# Redesigning a minibinder for riboflavin kinase

A phenylalanine stands among the glycines of a loop in riboflavin kinase, the enzyme that phosphorylates vitamin B2. Its ring is a landmark of the site where an 80-residue helical minibinder meets our target, a metazoan form of the enzyme.

Target sequence: MISVLPLLVSGKVVKGFGRGGKDLGCPTANLDDEVLENLPKSLICGVYYGLARVGNGEVYKTALSIGLNPHYGNERKTLEVHLIDFHVADFYGSEIRVLIVGFIREMTAFISLDHLKAAIANDIAVSKEELPAELVDKFKIEYFSE

Starting binder: MKISDMSREQLKEFAKSDQGMFELSVRFLKGLYERKGASPEVVASLLFKFVMDPPTFDEFIEFSKKFFGEDEIYEILKEN

Predicted structure:
């Protein structure tokens, strides 16, 4: 259990490697470096479940990853938000509000693509299971009512 | 055809499939670990990112150039 959760962060959607995961049906939002430098140290690298809102749109369930960029000193965290069932085209430059709710697993390297895909599918399933509608409605009021 | 026998254009074609891109990603990350001392956590983070937000081959090469010269990148991709 990570005591700082749930944790609300906000930032701007920036481009990652490619097209932000649009082709996979699970678009990925990357947050800017300023937000990432201020994340609590207790928020370890790994995969988490949560909620996110792009702009003034709807709230979506997410699987999100907190990882590390290879950089001088290897101290720069990343936050990638994988929006479940999200279908909005072109969201770069939009504001995003992210509620990080719970921890799923640590980051691990996988020996095969099939194992990694299965782990990601499980991450998505955990997010849906841990965020029933009543809890989502409560969090919408508490964190997304503005 | 073995990856070690591929031309640069053949590698680009190979990377169009999910399995192809994954195999090149693993080879790159092995190189990053062995030659640049990247931690296992960095390797795992980047592998996850490559699968969730897959680059085109050209984007992958441009990312890799942040760490290696272009000739070294192709050397790394064609090892094993």
């Amino acid at each position: 259990m990570i005591s700082v959760l749930p944790l609300l962060v906000s930032g701007k959607v920036v481009k990652g490697f490619g097209r932000g995961g649009k082709d996979l049906g699970c678009p990925t939002a990357n947050l800017d470096d300023e937000v990432l430098e201020n994340l609590p140290k207790s928020l370890i690298c790994g995969v988490y479940y949560g909620l996110a809102r792009v702009g003034n749109g709807e709230v979506y369930k997410t699987a999100l990853s907190i990882g590390l960029n290879p950089h001088y000193g290897n101290e720069r965290k990343t936050l990638e938000v994988h929006l479940i069932d999200f279908h909005v085209a072109d969201f770069y430059g939009s504001e995003i509000r992210v509620l990080i709710v719970g921890f799923i697993r640590e980051m691990t390297a996988f020996i095969s693509l099939d194992h990694l895909k299965a782990a990601i599918a499980n991450d998505i399933a955990v997010s849906k299971e841990e965020l029933p509608a009543e809890l989502v409605d409560k969090f919408k009021i508490e964190y997304f009512s503005e | 055809m073995k990856i070690s026998d591929m031309s640069r254009e053949q590698l680009k074609e190979f990377a169009k499939s999910d399995q192809g891109m994954f195999e090149l990603s693993v080879r790159f990350l092995k190189g990053l670990y062995e030659r640049k001392g990247a931690s296992p956590e960095v390797v795992a983070s980047l592998l996850f990112k490559f699968v969730m937000d897959p680059p085109t081959f050209d984007e992958f090469i441009e990312f890799s150039k942040k760490f290696f010269g272009e000739d070294e990148i192709y050397e790394i991709l064609k090892e094993n």

Every structure here is a prediction, and every effect on binding is computed from those structures rather than measured.

That phenylalanine is the target's Phe17. At the start, binder helix 3 makes most of the contacts, reaching from the target's Leu68 past Met107 and Ile120 to the Phe17 loop, with helices 2 and 4 alongside. Each trial makes substitutions in the baseline, the best design so far. They carry forward only if the variant is predicted to do better.

## Trial 1: Glu41Phe + Ser45Leu + Pro55Leu

The binder's Glu41 rests against target Cys45 and Leu68, its Ser45 touches Gly67 and hydrogen-bonds to the Leu68 backbone, and its Pro55 lies on Phe17. Together, these substitutions are expected to weaken the complex greatly.

The variant has no reliable placement on the target. Leucine cannot make serine's side-chain hydrogen bond and may crowd that spot, though any of the three changes could be responsible.

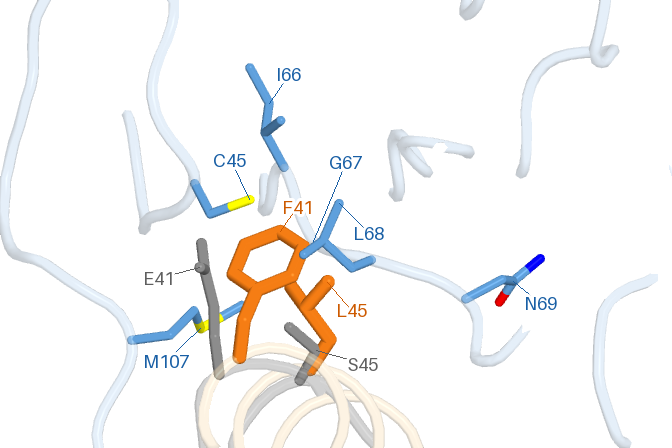
Ser45Leu and Glu41Phe, laid onto the earlier design's pose near target Cys45, Gly67 and Leu68, with old side chains gray, new ones orange and target residues blue. Dashes in these pictures mark polar contacts in a single prediction; the text follows the consensus of the predictions, so the two can differ.

## Trial 2: Phe22Leu + Leu47Tyr + Phe67Met

In the binder, Phe22 covers target Ser112 and Leu113, Leu47 grazes target Phe110 and Leu116, and Phe67 meets target Pro70. With these substitutions, the complex is predicted to form less readily.

No dependable binding geometry emerges. Removing two aromatic rings may cost packing, or tyrosine may fit poorly at position 47.

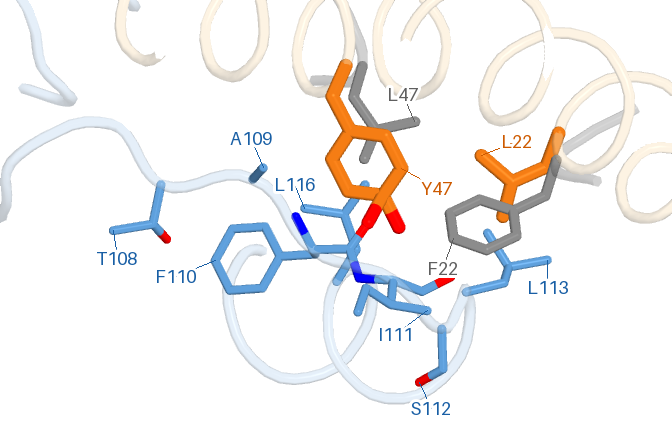
Leu47Tyr and Phe22Leu beside target Phe110, Ser112, Leu113 and Leu116.

## Trial 3: Ala44Met + Phe50Met + Pro55Lys

The binder's small Ala44 nestles against target Met107, Thr108 and Ala109, while its Phe50 and Pro55 both touch target Phe17. The predicted effect on binding is unfavorable.

The binder's position becomes uncertain. Methionine may need more room than alanine leaves, and the other changes could disturb the packing around Phe17.

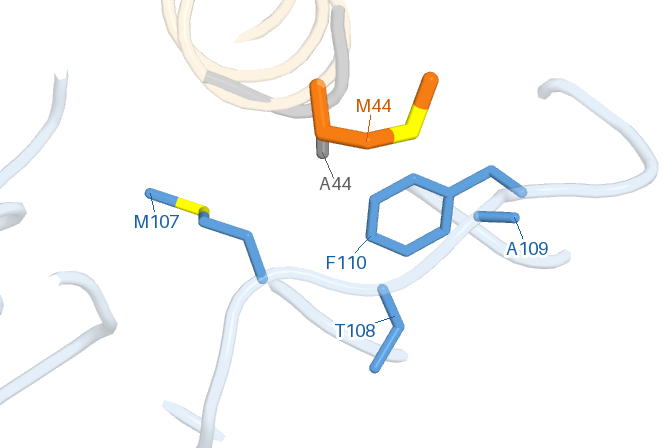
Ala44Met next to target Met107, Thr108 and Ala109.

## Trial 4: Pro54Ile

Pro54, in the binder loop after helix 3, makes no lasting contact with the target. Introduced here, isoleucine is modelled as a neutral change for binding.

It reaches target Arg19, and binder Asp53 now touches target Gly16. These additions may be too peripheral to matter, and proline stays.

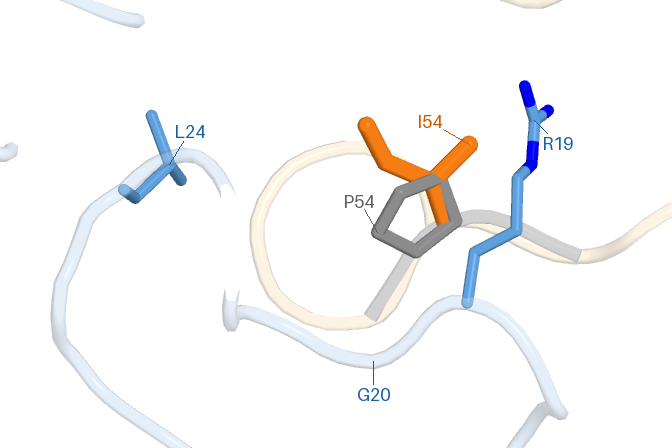
Pro54Ile near target Arg19, Gly20 and Leu24.

## Trial 5: Phe22Tyr

This substitution adds a hydroxyl to the binder ring that lies on target Ser112 and Leu113. It is expected to leave the complex essentially unchanged.

Tyrosine keeps that packing and hydrogen-bonds to the backbone of target Phe110. A hydroxyl gives up water to make such a bond, so the exchange may simply break even.

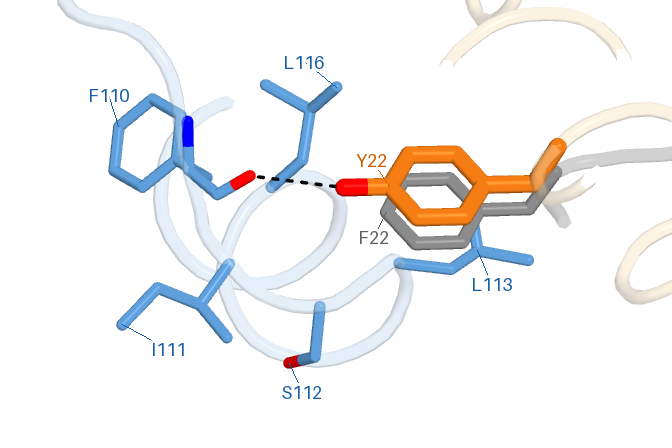
Phe22Tyr with target Phe110, Ser112 and Leu113.

## Trial 6: Met52Trp + Asp53His + Thr56Asp

Binder Met52 sits against target His82 and Ile120. Its neighbor Asp53 hydrogen-bonds to the target backbone at Phe17 and Gly20, and binder Thr56 brushes target Arg19. After these substitutions, the complex is predicted to form about as readily.

Tryptophan adds packing with target Leu24 and Ile124 and a hydrogen bond to His82. Histidine bonds to target Thr28 instead of the loop backbone, and the new aspartate finds no steady partner. Binder Ala44, Phe48 and Lys49 all give up some contact, perhaps cancelling the gains.

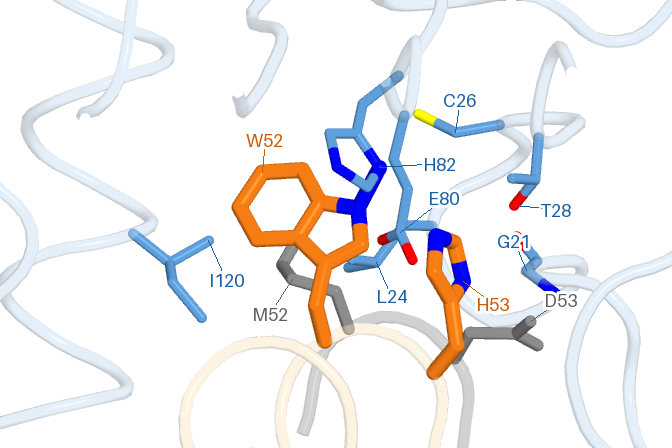
Asp53His and Met52Trp among target Leu24, Thr28, His82 and Ile120.

## Trial 7: Val42Met

Val42, early in binder helix 3, touches target Leu68 and Pro70. Methionine here has no appreciable predicted effect on binding.

The longer chain also reaches target Asn69 and Glu75, and binder Phe63 meets target Pro70. The cost of holding a flexible side chain still may offset the extra contact.

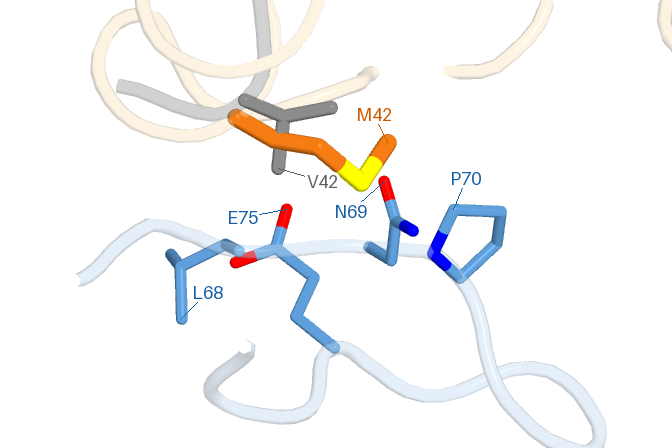
Val42Met alongside target Leu68, Asn69, Pro70 and Glu75.

## Trial 8: Glu59Met

From binder helix 4, Glu59 only skims target Phe17 and Gly18. Introduced into this binder, methionine is a predicted improvement for binding, and it joins the baseline.

Met59 settles against target Gly18 and Arg19. Binder Asp53 and Pro54 gain hydrogen bonds to the Arg19 backbone, although bonds to target Asn30 and the Phe17 backbone are lost. An uncharged side chain probably lies against this loop more easily than a carboxylate, which prefers to stay in water.

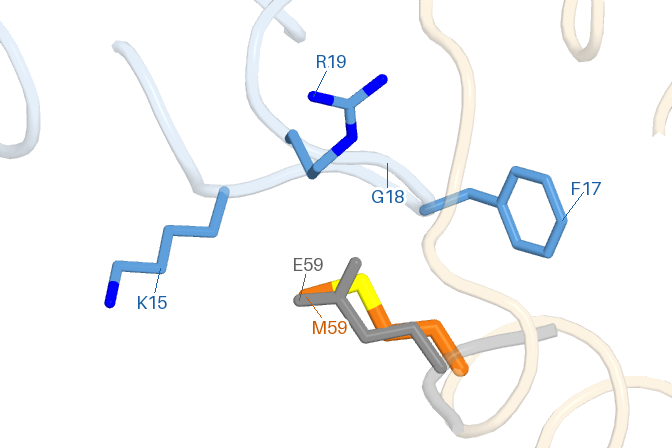
Glu59Met beside target Phe17, Gly18 and Arg19.

## Trial 9: Glu41Leu

In the new baseline, binder Glu41 touches target Leu68. Replacing it with leucine is expected to leave the complex about as strong as before.

Leucine contacts target Cys45, Leu68 and Met107. This looks like a good nonpolar match, so the contacts do not explain the lack of benefit.

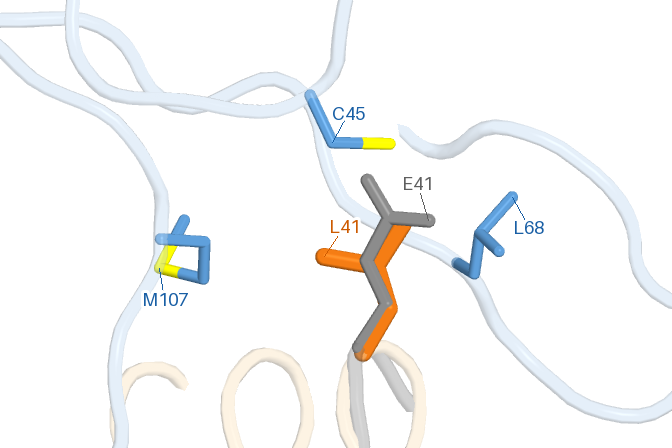
Glu41Leu with target Cys45, Leu68 and Met107.

## Trial 10: Glu41Leu + Leu47Gln + Pro54Ser

Binder Glu41 touches target Leu68, Leu47 leans on target Leu116, and the Pro54 backbone hydrogen-bonds to target Arg19. The computed effect is favorable, and all three substitutions carry forward.

Gln47 keeps the Leu116 contact, adds target Ala109 and Phe110, and hydrogen-bonds to the Phe110 backbone. Leu41 packs as in trial 9, Ser54 retains a backbone bond to Arg19, and binder Met52 gains one to target Gly21. Since Glu41Leu alone is neutral, glutamine's amide is a plausible contributor, but its effect cannot be separated from the others.

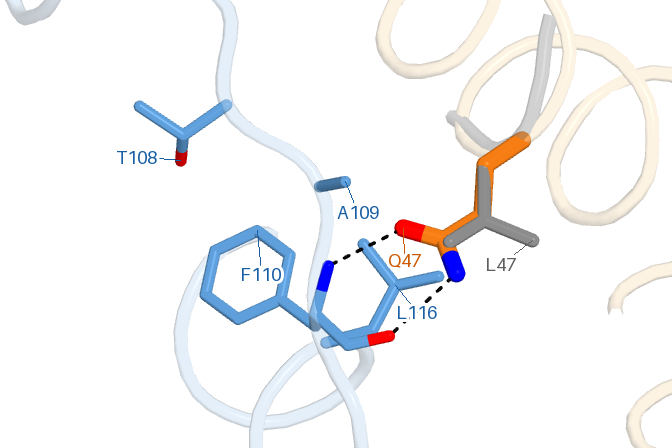
Leu47Gln near target Ala109, Phe110 and Leu116.

## Trial 11: Phe22Tyr + Val42Ala + Ser45Glu

Binder Phe22 now covers target Ile111 through Leu113, Val42 meets target Leu68, Pro70 and Glu75, and Ser45 lies on target Gly67 and Leu68, bonding to the latter's backbone. With these substitutions, the complex is predicted to form less readily.

Tyrosine bonds to the Ile111 backbone, and alanine keeps valine's partners. Glutamate trades the Leu68 bond for bonds to target Ser65 and Thr78, but comes close to target Glu80. That repulsion and the lost backbone bond are reasonable suspects, though neither is tested alone.

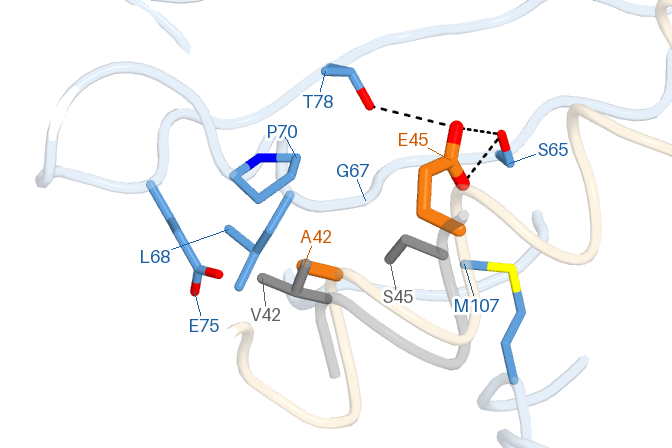
Ser45Glu and Val42Ala among target Ser65, Leu68, Pro70 and Thr78.

## Trial 12: Gln19Phe + Met52Trp + Asp53Asn

Binder Gln19 hardly reaches target Leu113, and Met52 rests on target His82 and Ile120. Binder Asp53 makes backbone bonds with target Arg19 and Gly20 while sitting near the negative Glu80. The combination is modelled as neutral for binding.

Phenylalanine stays on the fringe, while tryptophan extends to target Leu24, Cys26 and Ile124. Asparagine keeps the backbone bonds and hydrogen-bonds to target Thr28 and Glu80. However, binder Lys49 lets go of target Phe17 and Asn30, which may balance these gains.

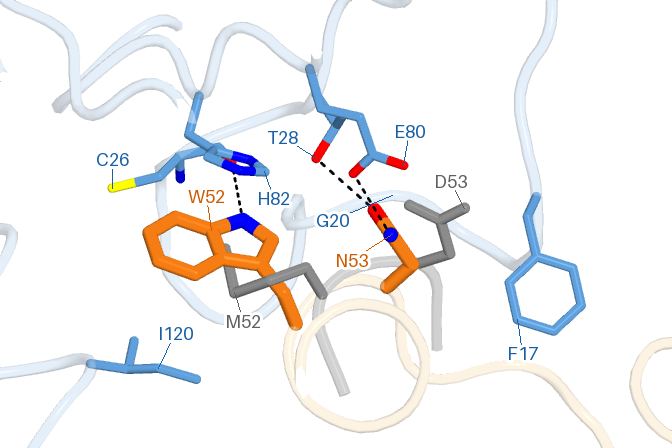
Met52Trp and Asp53Asn with target Cys26, Thr28, Glu80 and His82.

## Trial 13: Phe22Val + Gln47Phe + Met59Asn

Three binder helices change at once: Phe22 lies on target Ile111 through Leu113, Gln47 bonds to the target's Phe110 backbone, and Met59 covers target Gly18 and Arg19. These substitutions are expected to weaken the complex severely.

The binder can no longer be placed with confidence. Valine and asparagine offer less nonpolar surface, and phenylalanine lacks glutamine's amide, so several supports may fail together.

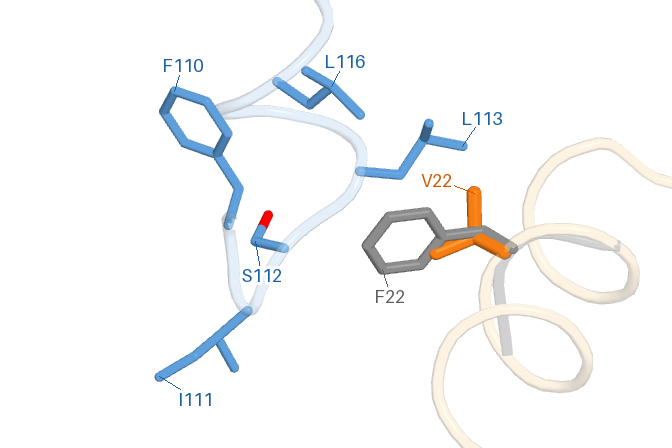
Phe22Val, laid onto the earlier design's pose, near target Ile111, Ser112 and Leu113.

## Trial 14: Tyr33Ser + Phe48Lys + Lys78Arg

Binder Phe48 sits mid-interface among target Val47, Ser65, His82, Met107 and Ile120. Binder Tyr33 and Lys78 have no persistent target contact. With these substitutions, the complex is predicted to form more readily, and all three enter the baseline.

Lys48 still packs against Met107 and Ile120 and now hydrogen-bonds to Ser65. Binder Ser39 gains a bond to target Glu75, and Val51 regains target Leu113. Lysine's nonpolar stem and polar tip may suit this mixed pocket, despite the nearby positive charge of target Arg105. Ser33 and Arg78 remain off the interface but could contribute through the binder's fold.

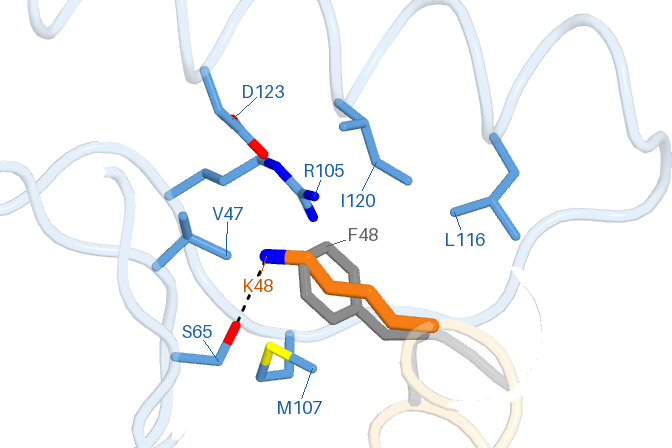
Phe48Lys among target Ser65, Arg105, Met107, Ile120 and Asp123.

## Trial 15: Leu41Val

Binder Leu41 now rests on target Cys45 and Leu68. Shortening it to valine has essentially no predicted effect on binding.

Valine keeps both partners, suggesting that this edge of the site cares little about exact size. Leucine stays.

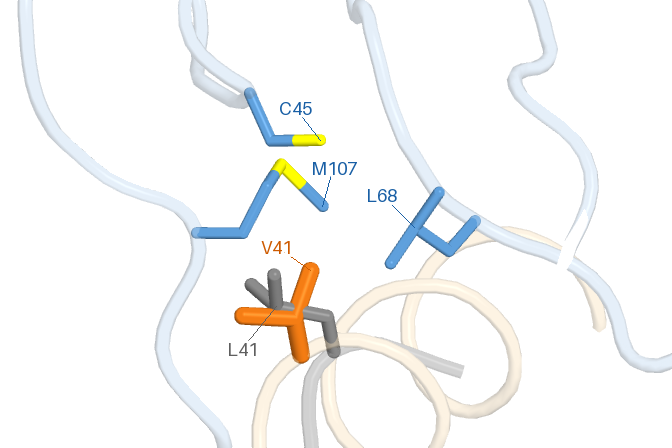
Leu41Val beside target Cys45, Leu68 and Met107.

## Trial 16: Ala44Gly + Asp53Ile + Phe63Ile

Binder Ala44 fits against target Met107 through Ala109, Asp53 hydrogen-bonds with target Phe17, Arg19 and Thr28, and Phe63 leans on target Phe17. Introduced together, these substitutions are a large predicted setback for binding.

There is no trustworthy arrangement to inspect. Glycine may loosen helix 3, isoleucine cannot replace aspartate's side-chain hydrogen bonds, and position 63 loses its ring. Any of these could matter.

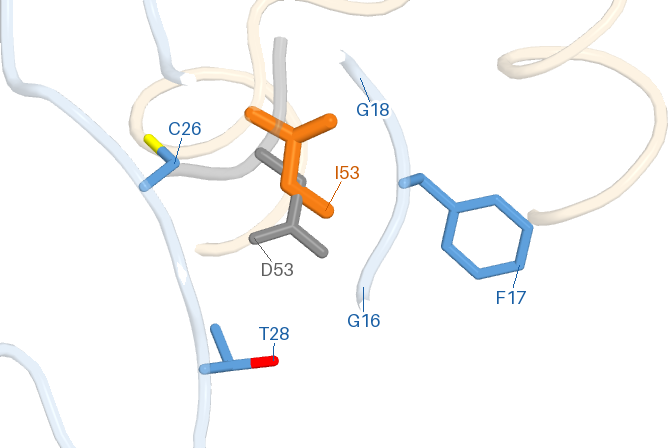
Asp53Ile near target Phe17, Gly18 and Thr28.

## Trial 17: Leu41Glu + Gln47Leu + Met59Glu

Three binder positions return to their starting residues. Leu41 touches target Cys45 and Leu68, Gln47 engages target Ala109, Leu116 and the Phe110 backbone, and Met59 lies on target Gly18. The reversal is expected to weaken the complex greatly.

Glu41 keeps its partners, but Leu47 retains only Leu116 and Glu59 scarcely reaches Gly18. The losses point toward positions 47 and 59 without dividing the cost between them.

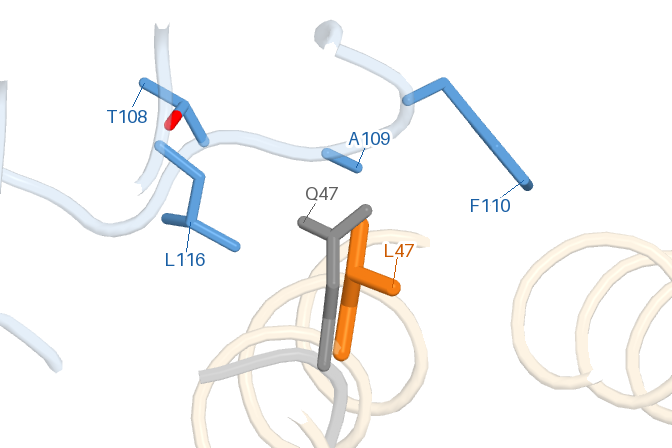
Gln47Leu with target Ala109, Phe110 and Leu116.

## Trial 18: Met59Glu

Here only binder Met59, resting on target Gly18, changes. With glutamate in its place, the complex is predicted to form far less readily.

Glu59 touches target Phe17 instead, and distant contacts disappear, including binder Asp18's salt bridge to target Lys117 and Ser39's backbone bond to target Glu75. Together with trial 8, this suggests that methionine at the loop helps seat the whole binder.

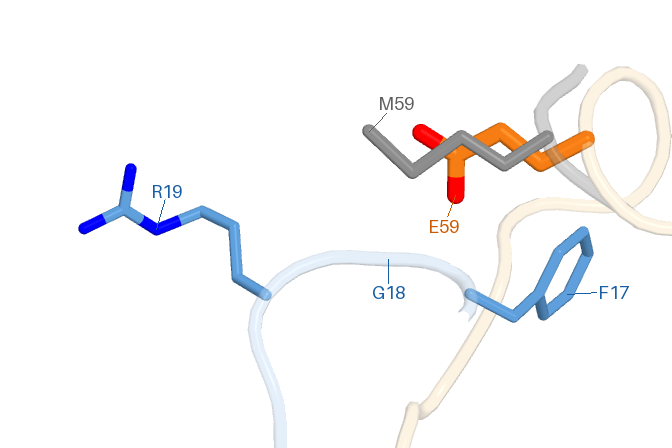
Met59Glu next to target Phe17, Gly18 and Arg19.

## Trial 19: Phe22Asp + Asp53Glu + Pro55Gln

Binder Phe22 covers target Ile111 through Leu113, Asp53 bonds to target Thr28 and the Phe17 loop, and Pro55 sits against Phe17 itself. The predicted effect is strongly unfavorable.

The binder shifts on the target. Asp22 keeps Leu113 and forms a salt bridge with target Lys117, which binder Asp18 loses. Glu53 bonds to target Asn30 and the Phe17 backbone but approaches target Glu80, while Gln55 only grazes Phe17. Lost nonpolar packing and charge repulsion may both contribute.

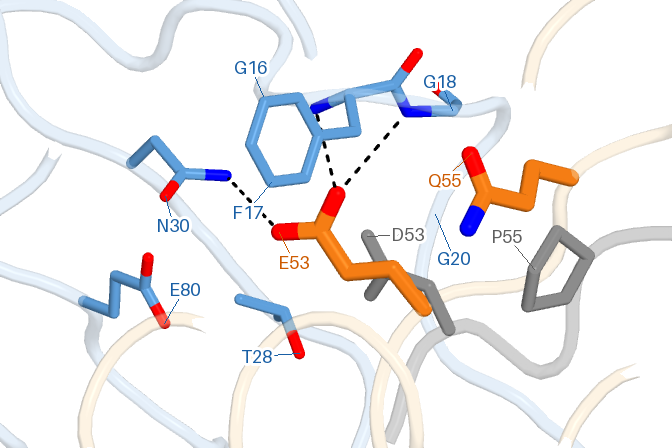
Asp53Glu and Pro55Gln among target Phe17, Thr28, Asn30 and Glu80.

## The best design

The design from trial 14 is the overall best, with a confidently modelled interface and far better predicted binding than the start. It carries Tyr33Ser + Glu41Leu + Leu47Gln + Phe48Lys + Pro54Ser + Glu59Met + Lys78Arg.

Final binder: MKISDMSREQLKEFAKSDQGMFELSVRFLKGLSERKGASPLVVASLQKKFVMDSPTFDMFIEFSKKFFGEDEIYEILREN

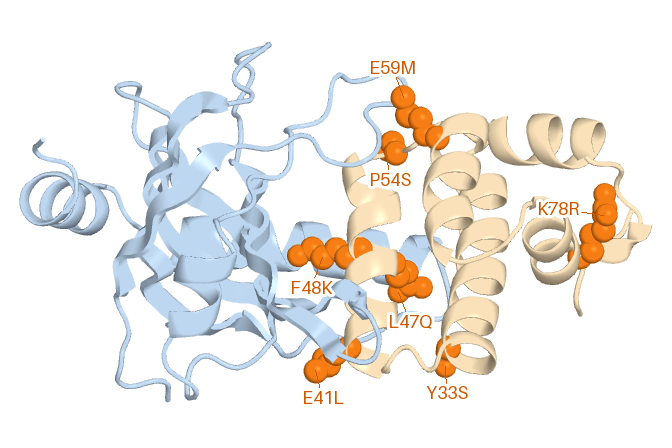
The whole final complex, with the target pale blue, the binder pale orange and side chains that differ from the start as orange spheres.

## What this target wants from a binder

At the target's Phe17 loop, the predictions favor nonpolar cover combined with hydrogen bonds. Methionine over glutamate at binder position 59 is the firmest lesson, since it is tested alone in both directions. Binder Phe50, Pro55 and Phe63 surround Phe17, while Asp53 supplies polar contacts. Histidine or asparagine is also tolerated at 53, alongside tryptophan at 52.

Along binder helix 3, the favored design has small residues at 44 and 45, glutamine at 47 to reach the target's Phe110 backbone, and lysine at 48 to pack against target Met107 and Ile120 while bonding to Ser65. These preferences come from grouped substitutions and are less certain. It also keeps an aromatic ring at 22, nonpolar side chains at 51 and 52, and salt bridges from binder Asp18 and Lys49 to target Lys117 and Glu80.

The predictions argue against combinations that put glutamate at 45 or 53 near the target's Glu80, place aromatic bulk at 47, or strip packing from Phe17 and the Leu113 patch. Binder positions 41 and 42 are more forgiving: the single substitutions tried there leave predicted binding about the same, even when they add contacts.